The surface covered by this nanobody was a patch of helices and neighboring loops on a branched-chain amino acid aminotransferase from Bacillaceae. It offered a mixture of hydrophobic side chains, charged groups and exposed backbone. All the structures and binding effects that follow were computed, and none was measured.

The target sequence: MKNHLEKAQKEGKVVLFEEELNYVRKEELLTEDNIVVGTTAERFSDLYMELANKETDEVVQENIDAIFLKEEVQYFEKNIDVYLYVETKAFEVIGVDSLSLEVDSVFKTYEVLCGLKAPKKKEKEIRSFMEEHLSGDETNYQLMFNGNDGIWDVNFSLEKVNSFHKNMEIGEALKLAYAFLFALQGSLTA

The starting nanobody: QVQLQESGGGLVQAGGSLRLSCAASGSINDSYILGWYRQAPGKQRELVAVIHGSSTRYADSVKGRFTISRDNAKNTVYLQMDSLRPEDTAVYYCNADDISSGFAEYWGQGTQVTVSS

Computed backbone of the complex, before any changes:
């Protein structure tokens, strides 16, 4: 994340949301002269969503309208056989390729799955972050490092993140997941 | 910044109708999800109806009785409420959600709807 932000600043103005700006100021990563605080930023303007079957990965519904974000997350308890797949350029800032949301069929827990770009040597820092920021006594996350491309397969229980509730809208849940992953990447400073 | 102001609430007999209006101060375009939520005493706030472009979604409890619509020229969203029931008694809130700016939500102050039996 730090290197991505520094590269973006060299290429022109950087558009940040307030929570991202707080991180940048705290870490002294950028000069504020080139920062535009996103009140009309279009970071999620390219949001793509689809529903797919968990067992077959066959797409059930593609190009889902943003109005679906107003559905409650309990949709996935009632529709246990599907997961929501999400893409947006906003994930590039946090080194995430894409994000999936589902309810686990066995444990009935709300799970987020993503590919996280981070060095293998950062494993201890990732685990420390997860254990500090996910509540509970049980396994709340899984990490698997894949290949030489610096990508982790990440699964974590969204309902163990502060502020989660089962009545929240899918859009609110995605915002919560993004903020969690933003904080995670911020903690992985060299 | 968007400010929202509701109007059209009041007291109505069961089986009657009301039309709620929500006027927005500032530009609201088709990228916003606009909607109505309600909160009855002792209950959590719940979604009533939302509109995004030409798409609409309704709570099951109001489907077929309530209609959401938008007038872009007046920068206003409406909730037509027909066949009202005592269970529809609540404070109704207008909501605008700008997905593209990181899910920035704006709320009105609410308007009371009371349905007498």
């Amino acid at each position: 994340m730090k290197n991505h932000l520094e590269k973006a600043q060299k290429e022109g103005k950087v558009v940040l949301f307030e929570e991202e700006l707080n991180y940048v100021r705290k870490e002294e990563l950028l000069t504020e002269d080139n920062i535009v605080v996103g009140t009309t930023a279009e970071r999620f303007s390219d949001l793509y969503m689809e529903l797919a079957n968990k067992e077959t990965d066959e797409v059930v519904q593609e190009n889902i309208d943003a109005i679906f974000l107003k559905e409650e997350v309990q949709y996935f308890e009632k529709n246990i056989d599907v997961y929501l797949y999400v893409e947006t350029k906003a994930f590039e800032v946090i080194g995430v390729d894409s994000l999936s949301l589902e309810v686990d069929s066995v444990f009935k827990t709300y799970e987020v799955l993503c590919g996280l770009k981070a060095p293998k040597k950062k494993e201890k820092e990732i685990r420390s972050f997860m254990e500090e920021h996910l509540s509970g006594d049980e396994t709340n996350y899984q990490l698997m490092f894949n290949g030489n491309d610096g990508i982790w397969d990440v699964n974590f229980s969204l309902e163990k993140v502060n502020s989660f509730h089962k009545n929240m809208e899918i859009g609110e849940a995605l915002k919560l997941a993004y903020a969690f992953l933003f904080a995670l990447q911020g903690s992985l400073t060299a | 910044q968007v400010q929202l102001q509701e109007s059209g609430g009041g007291l109505v007999q069961a089986g009657g109708s009301l039309r709620l209006s929500c006027a927005a101060s500032g530009s609201i375009n088709d990228s916003y999800i606009l909607g109505w939520y309600r909160q009855a005493p002792g209950k959590q706030r719940e979604l009533v109806a939302v509109i995004h472009g030409s798409s609409t979604r309704y709570a099951d409890s109001v489907k077929g009785r309530f209609t959401i619509s938008r007038d872009n020229a007046k920068n206003t969203v409406y909730l037509q409420m027909d066949s009202l029931r005592p269970e529809d008694t609540a404070v109704y809130y207008c909501n605008a959600d700008d997905i593209s700016s990181g899910f920035a939500e704006y709320w009105g102050q609410g308007t009371q709807v009371t349905v007498s039996s």

Residues are numbered sequentially along each chain, without an antibody numbering scheme. At the outset, the binder's CDR2 lay against the target's I67, while CDR3 reached from the target's K70 to the loop around F44. Two framework residues, Y37 and Q44, hydrogen-bonded to the target's E169 and N167, respectively. Each round mutated the parent, meaning the best binder so far, and was compared with it.

## Round 1: D98F

We began in CDR3 with D98F, replacing an aspartate that had no steady contact with the target. Predicted binding was unchanged, and the parent stayed. The phenylalanine found no partner either, which probably explains its lack of effect. A backbone hydrogen bond from binder S101 to target A41 disappeared at no evident cost.

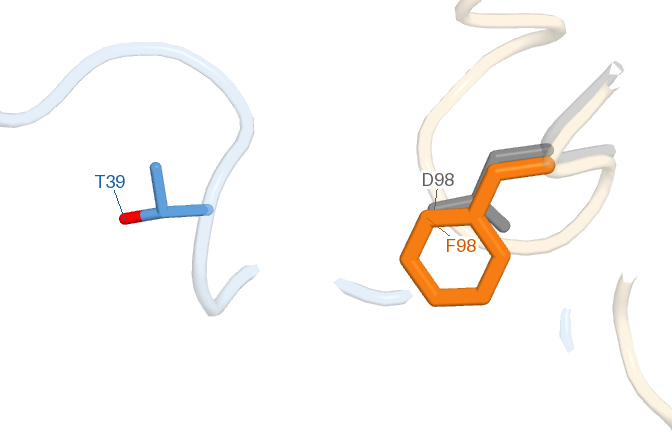
D98F near target T39, with the old side chain in gray, the new one in orange and target residues in blue. In every panel, a dashed line is a polar contact in that particular model; some don't hold up in repeat predictions, and the text doesn't count them.

## Round 2: G102Y

G102Y put a large ring where glycine had only grazed the target's F44 and K175. The mutation was predicted to be tolerated, without displacing the parent. Tyrosine packed against target F17, F44, K175 and Y178, and binder Y37 gained a hydrogen bond to target K70, while binder S101 again lost its backbone bond. There seemed to be room here, but no reward for filling it.

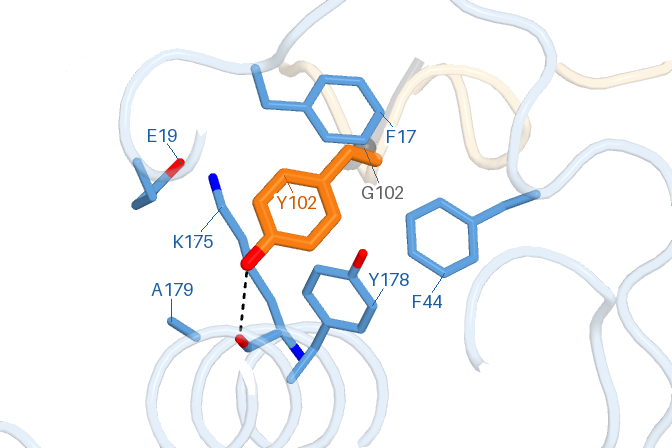
G102Y among target F17, F44, K175 and Y178.

## Round 3: R57K

In CDR2, R57 rested on target I67 and formed a salt bridge with E71. With R57K, the modelled interaction got stronger, and this variant became the parent. Lysine kept both contacts and added packing against target K70 and E71, although the bond from binder S101 was lost. The slimmer side chain may have fitted the helix more closely while supplying the same charge.

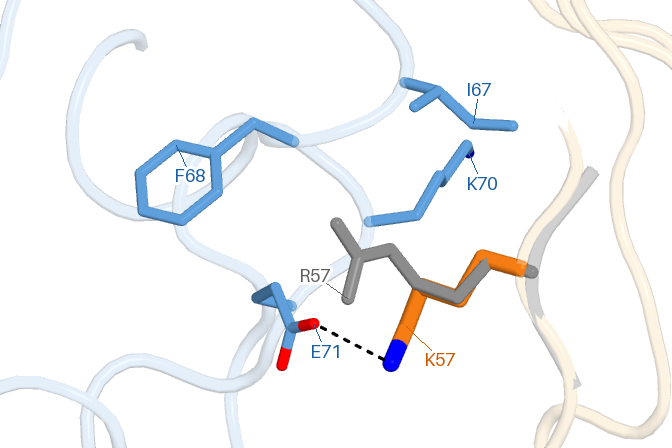
R57K beside target I67, K70 and E71.

## Round 4: K57D, S100Y and F103S

Next came K57D, S100Y and F103S together. Besides the lysine's salt bridge, these involved S100, which lay on target S45 and bonded backbone to backbone with F44, and F103, which packed against target L69 and K175. The combination was predicted to be severely damaging and was dropped. No reliable pose emerged. Reversing a charge beside target E71, crowding the loop and removing an aromatic contact could each have contributed.

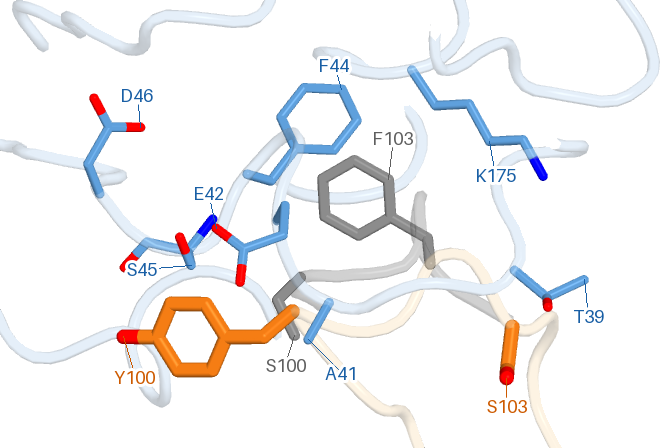
S100Y and F103S laid onto the parent's pose, near target A41, F44, S45 and K175.

## Round 5: N95Y and S100V

N95Y replaced a residue that just brushed target K70, and S100V replaced the serine bonded to the target's F44 backbone. This pair ranked worse than the parent and was set aside. Tyrosine packed on K70 and hydrogen-bonded to it, but binder E105 lost its salt bridge to that lysine, and binder D97 and I99 lost packing. Valine touched target A41 and S45 without the backbone bond. The new contacts apparently came at the expense of better ones.

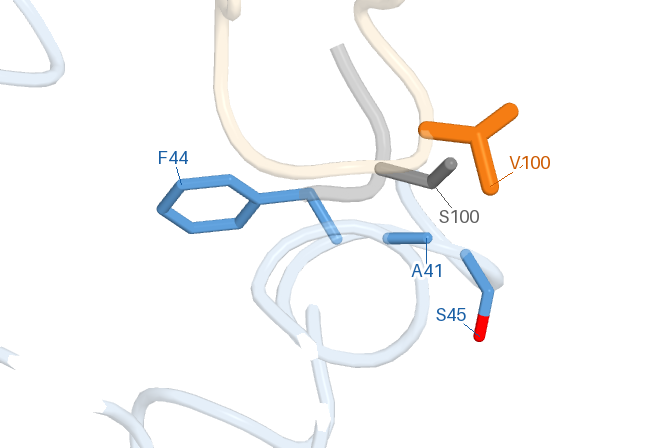
S100V beside target A41, F44 and S45.

## Round 6: G102Y

G102Y returned, now on the parent carrying K57, where the glycine still lay lightly against target F44 and K175. Once again, predicted binding was unchanged and the glycine stayed. The ring reached its earlier partners plus target E19, so a longer set of contacts did not by itself make a better design.

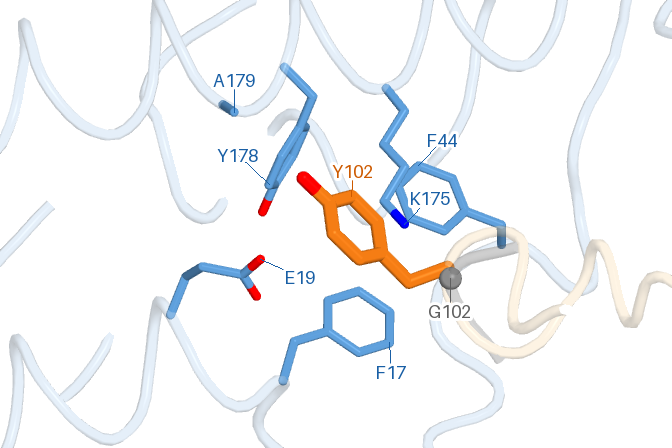
G102Y with target F17, E19, F44, K175 and Y178.

## Round 7: K57I and S100L

K57I and S100L put hydrophobic residues in place of the lysine paired with target E71 and the serine on the F44 loop. Predicted binding was reduced, so neither was kept. Isoleucine touched target I67 and E71 but could form no salt bridge. Leucine packed on target L47 and A66, and the backbone bond was gone, as was the bond from binder Q44 to target N167. Trading polar contacts for packing was the likely cost.

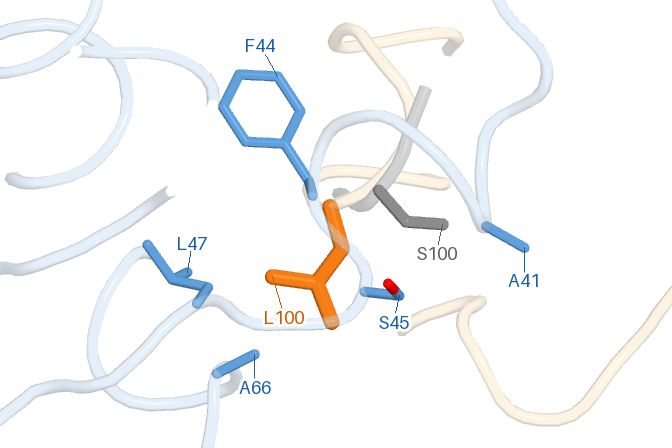
S100L near target F44, S45, L47 and A66.

## Round 8: I33W

In CDR1, I33 packed against the target's A66 and K70. I33W was predicted to destabilize the complex greatly, and isoleucine was retained. The variant could not be placed with confidence. A broad, rigid ring probably did not fit this close to the helix.

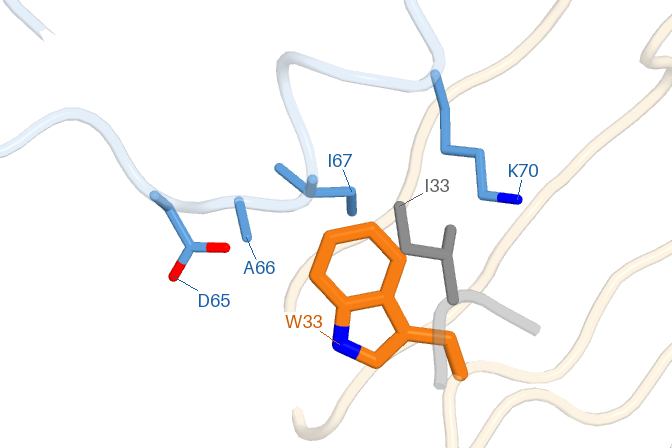
I33W by target D65, A66, I67 and K70.

## Round 9: V50I

V50I added a single carbon to a CDR2 side chain resting on target I67 and K70. The modelled interaction got much weaker, leaving the parent in place. Isoleucine kept the same partners, but both framework hydrogen bonds vanished and binder I33 left target A66. Binder D97 came near the like-charged target E169, while binder G102 gained a backbone bond to target K175. The extra bulk may have shifted the whole nanobody.

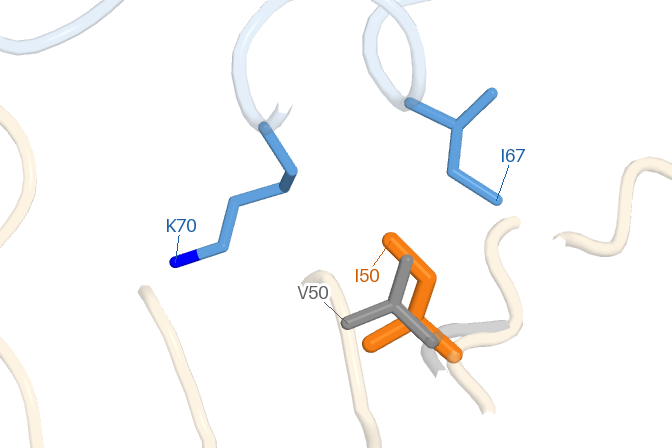
V50I against target I67 and K70.

## Round 10: S55N and S101G

S55N changed a serine lying on target I67, and S101G changed one that skimmed target T40 and A41. Together they were predicted to be advantageous, and both were carried forward. Asparagine kept the I67 contact and reached target D65, packing on it and forming a hydrogen bond. Glycine remained marginal to the interface. The new bond is an appealing explanation, but neither mutation was tested alone.

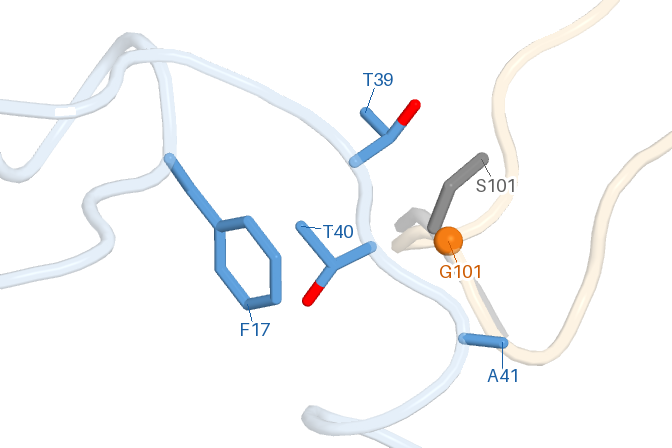
S101G near target F17, T39, T40 and A41.

## Round 11: G102R

G102R brought a long, charged side chain to the glycine at the edge of target F44 and K175. It ranked worse and was discarded. Arginine made only glancing contact with target T39, and binder F103 lost its packing on target G171. Since tyrosine had been tolerated, size alone was an unlikely cause. A positive charge may have been poorly suited to the neighborhood of K175.

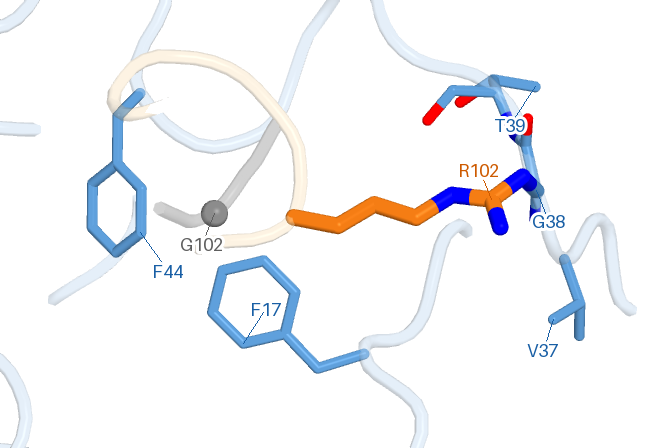
G102R near target F17, T39 and F44.

## Round 12: I33H and A104Q

I33H altered the isoleucine on target A66 and K70, while A104Q altered a CDR3 residue with no lasting contact. Predicted binding was sharply reduced, and the parent stood. No dependable pose was found. Alongside I33W, this suggested that rings suit position 33 poorly, although the glutamine may have shared the blame.

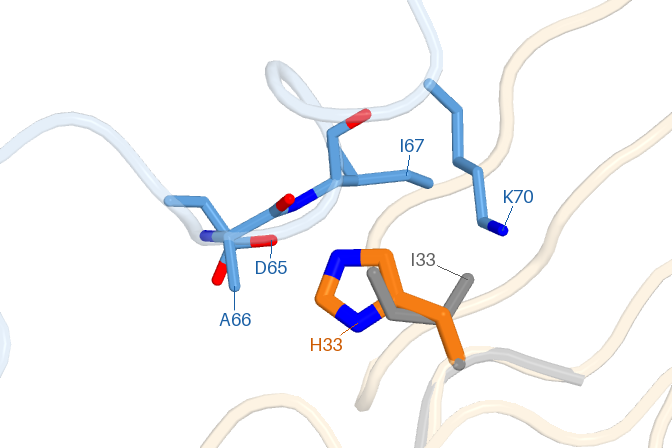
I33H laid onto the parent's pose, beside target D65, A66, I67 and K70.

## Round 13: H52R, D97L and G101P

This round combined H52R, D97L and G101P. The histidine had hydrogen-bonded to target D65 and packed on I67, the aspartate had formed a salt bridge with target K70, and the glycine had grazed target T40 and A41. The variant ranked far worse and went no further. Arginine made a salt bridge with D65 and packed on target A66 and I67, leucine lay on K70, and binder N95 gained a hydrogen bond to K70. Proline scarcely reached target F17. These contacts did not explain the drop, though arginine's bulk or proline's rigidity might.

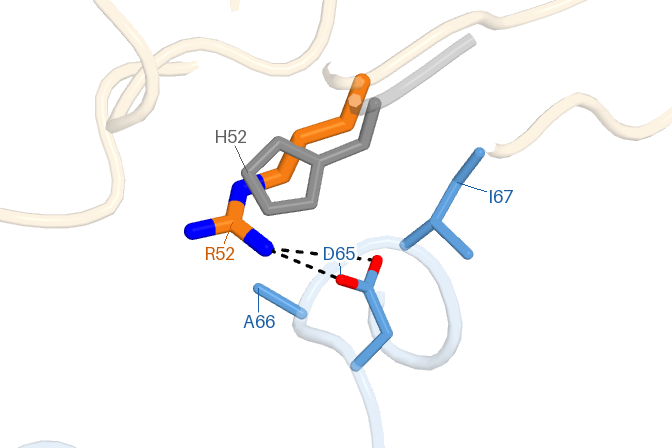
H52R beside target D65, A66 and I67.

## Round 14: I99F

I99F enlarged a CDR3 side chain that packed on target A66 and L69. It was predicted to be tolerated, with no gain over the parent, which stayed. The ring extended to the target's L47, while binder K57 lost its packing on target K70. This hydrophobic patch seemed to accept either side chain.

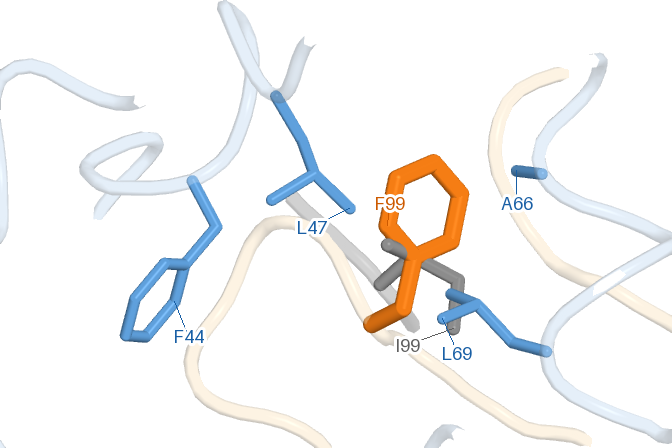
I99F among target F44, L47, A66 and L69.

## Round 15: G53S and I99F

The same mutation at the A66 and L69 patch, I99F, was then paired with G53S, at a CDR2 glycine without a steady partner. The variant ranked about level with the parent and was not adopted. Serine made no lasting contact, phenylalanine kept the isoleucine's partners, and binder I33 gained target L69. Little had changed at the interface, consistent with the result.

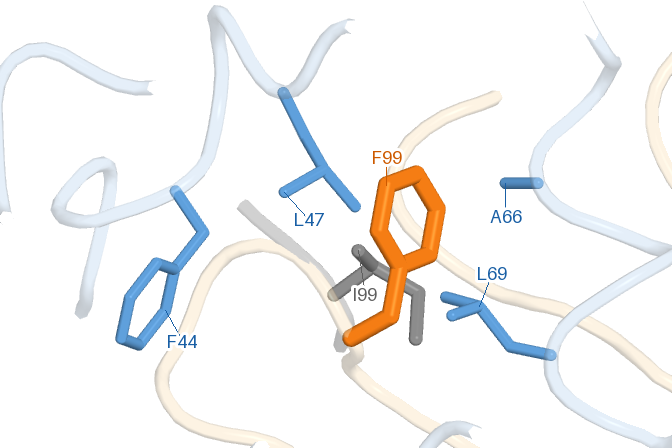
I99F with target F44, L47, A66 and L69.

## Round 16: I51E and D98R

I51E replaced a CDR2 residue that barely reached target I67, and D98R replaced the unpartnered aspartate. The pair was predicted to destabilize the complex severely and was dropped. Arginine packed on target A41, and glutamate stayed peripheral. Elsewhere, binder H52 lost target I67, binder S100 lost its backbone bond, and binder F103 lost target G171. Position 51 usually points into a nanobody's core, so a charge there may have disturbed CDR2, but its effect was not isolated.

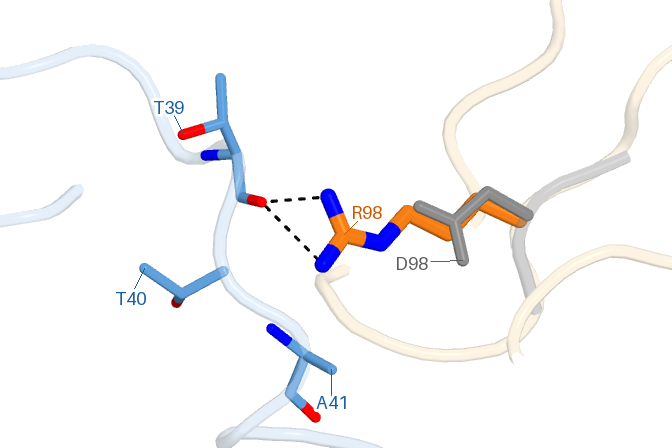
D98R near target T39, T40 and A41.

## Round 17: N55R, N95D and D98S

N55R, N95D and D98S changed, respectively, the asparagine bonded to target D65, the asparagine just touching target K70, and the aspartate with no stable contact. The modelled interaction became far weaker, and none was kept. Without a trustworthy pose, the cause remained open. Placing opposite charges near D65 and K70 was evidently no guarantee of a gain.

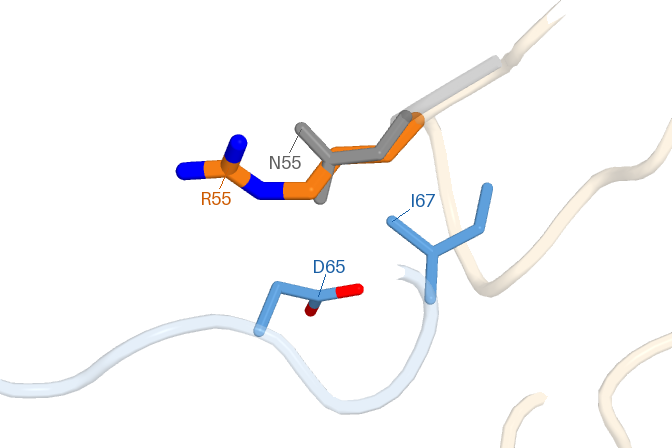
N55R beside target D65 and I67.

## Round 18: D97L, I99F and A104V

D97L, I99F and A104V replaced the aspartate paired with target K70, the isoleucine on target A66 and L69, and an alanine with no steady contact. Predicted binding was improved, and this variant became the parent. Leucine packed on K70, binder N95 gained a hydrogen bond to it, and phenylalanine covered target L47, A66 and L69. Binder I33 also reached L69, binder K57 lost its K70 packing, and valine found no partner. Leucine may have suited the lysine's hydrocarbon stem while polar neighbors served its charge. Still, I99F alone had been neutral and D97L had appeared in a much poorer variant, so the credit belonged to the combination.

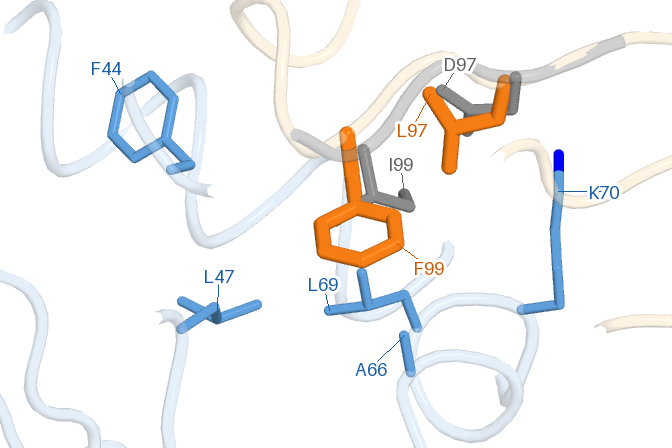
I99F and D97L against target F44, L47, A66, L69 and K70.

## What the predictions favored

That variant was the best overall. It carried S55N, R57K, D97L, I99F, S101G and A104V, ranked far better than the starting nanobody, and had a confidently modelled interface.

Its sequence: QVQLQESGGGLVQAGGSLRLSCAASGSINDSYILGWYRQAPGKQRELVAVIHGSNTKYADSVKGRFTISRDNAKNTVYLQMDSLRPEDTAVYYCNALDFSGGFVEYWGQGTQVTVSS

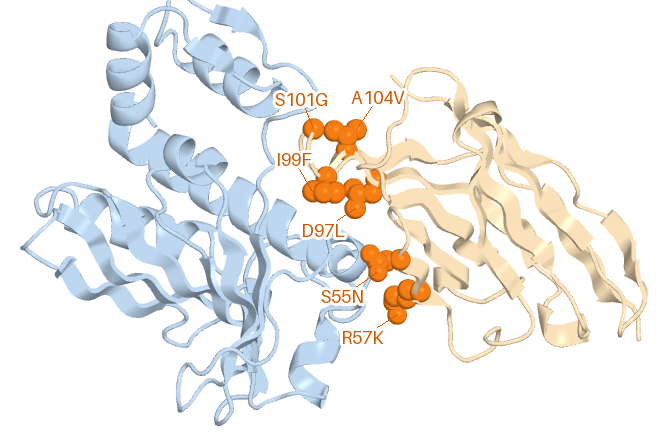
The final complex, with the target in pale blue, the binder in pale orange and the side chains that differ from the start as orange spheres.

The predictions favored a close fit around the target's helix from A66 to K70. That meant compact hydrophobic residues at binder positions 33 and 50, and isoleucine or phenylalanine at 99. Target K70 was central, with binder L97 packing on it, Y37 and N95 hydrogen-bonding to it, and E105 supplying a salt bridge.

Around that center, the best model had polar H52 and N55 facing target D65, and a lysine at 57 for target E71. Binder S100 bonded to the backbone of the target's F44 loop, the aromatic F103 lay against target L69 and K175, and framework Y37 and Q44 held target E169 and N167.

The predictions argued against extra bulk at 33 or 50 and against arginine at 102. Variants that removed the positive charge at 57, enlarged S100 or put a charge at 51 also fared poorly, though always with other mutations present. Adding contacts at the rim brought no predicted gain by itself, so the models favored preserving the fit on the helix and the polar bonds around it.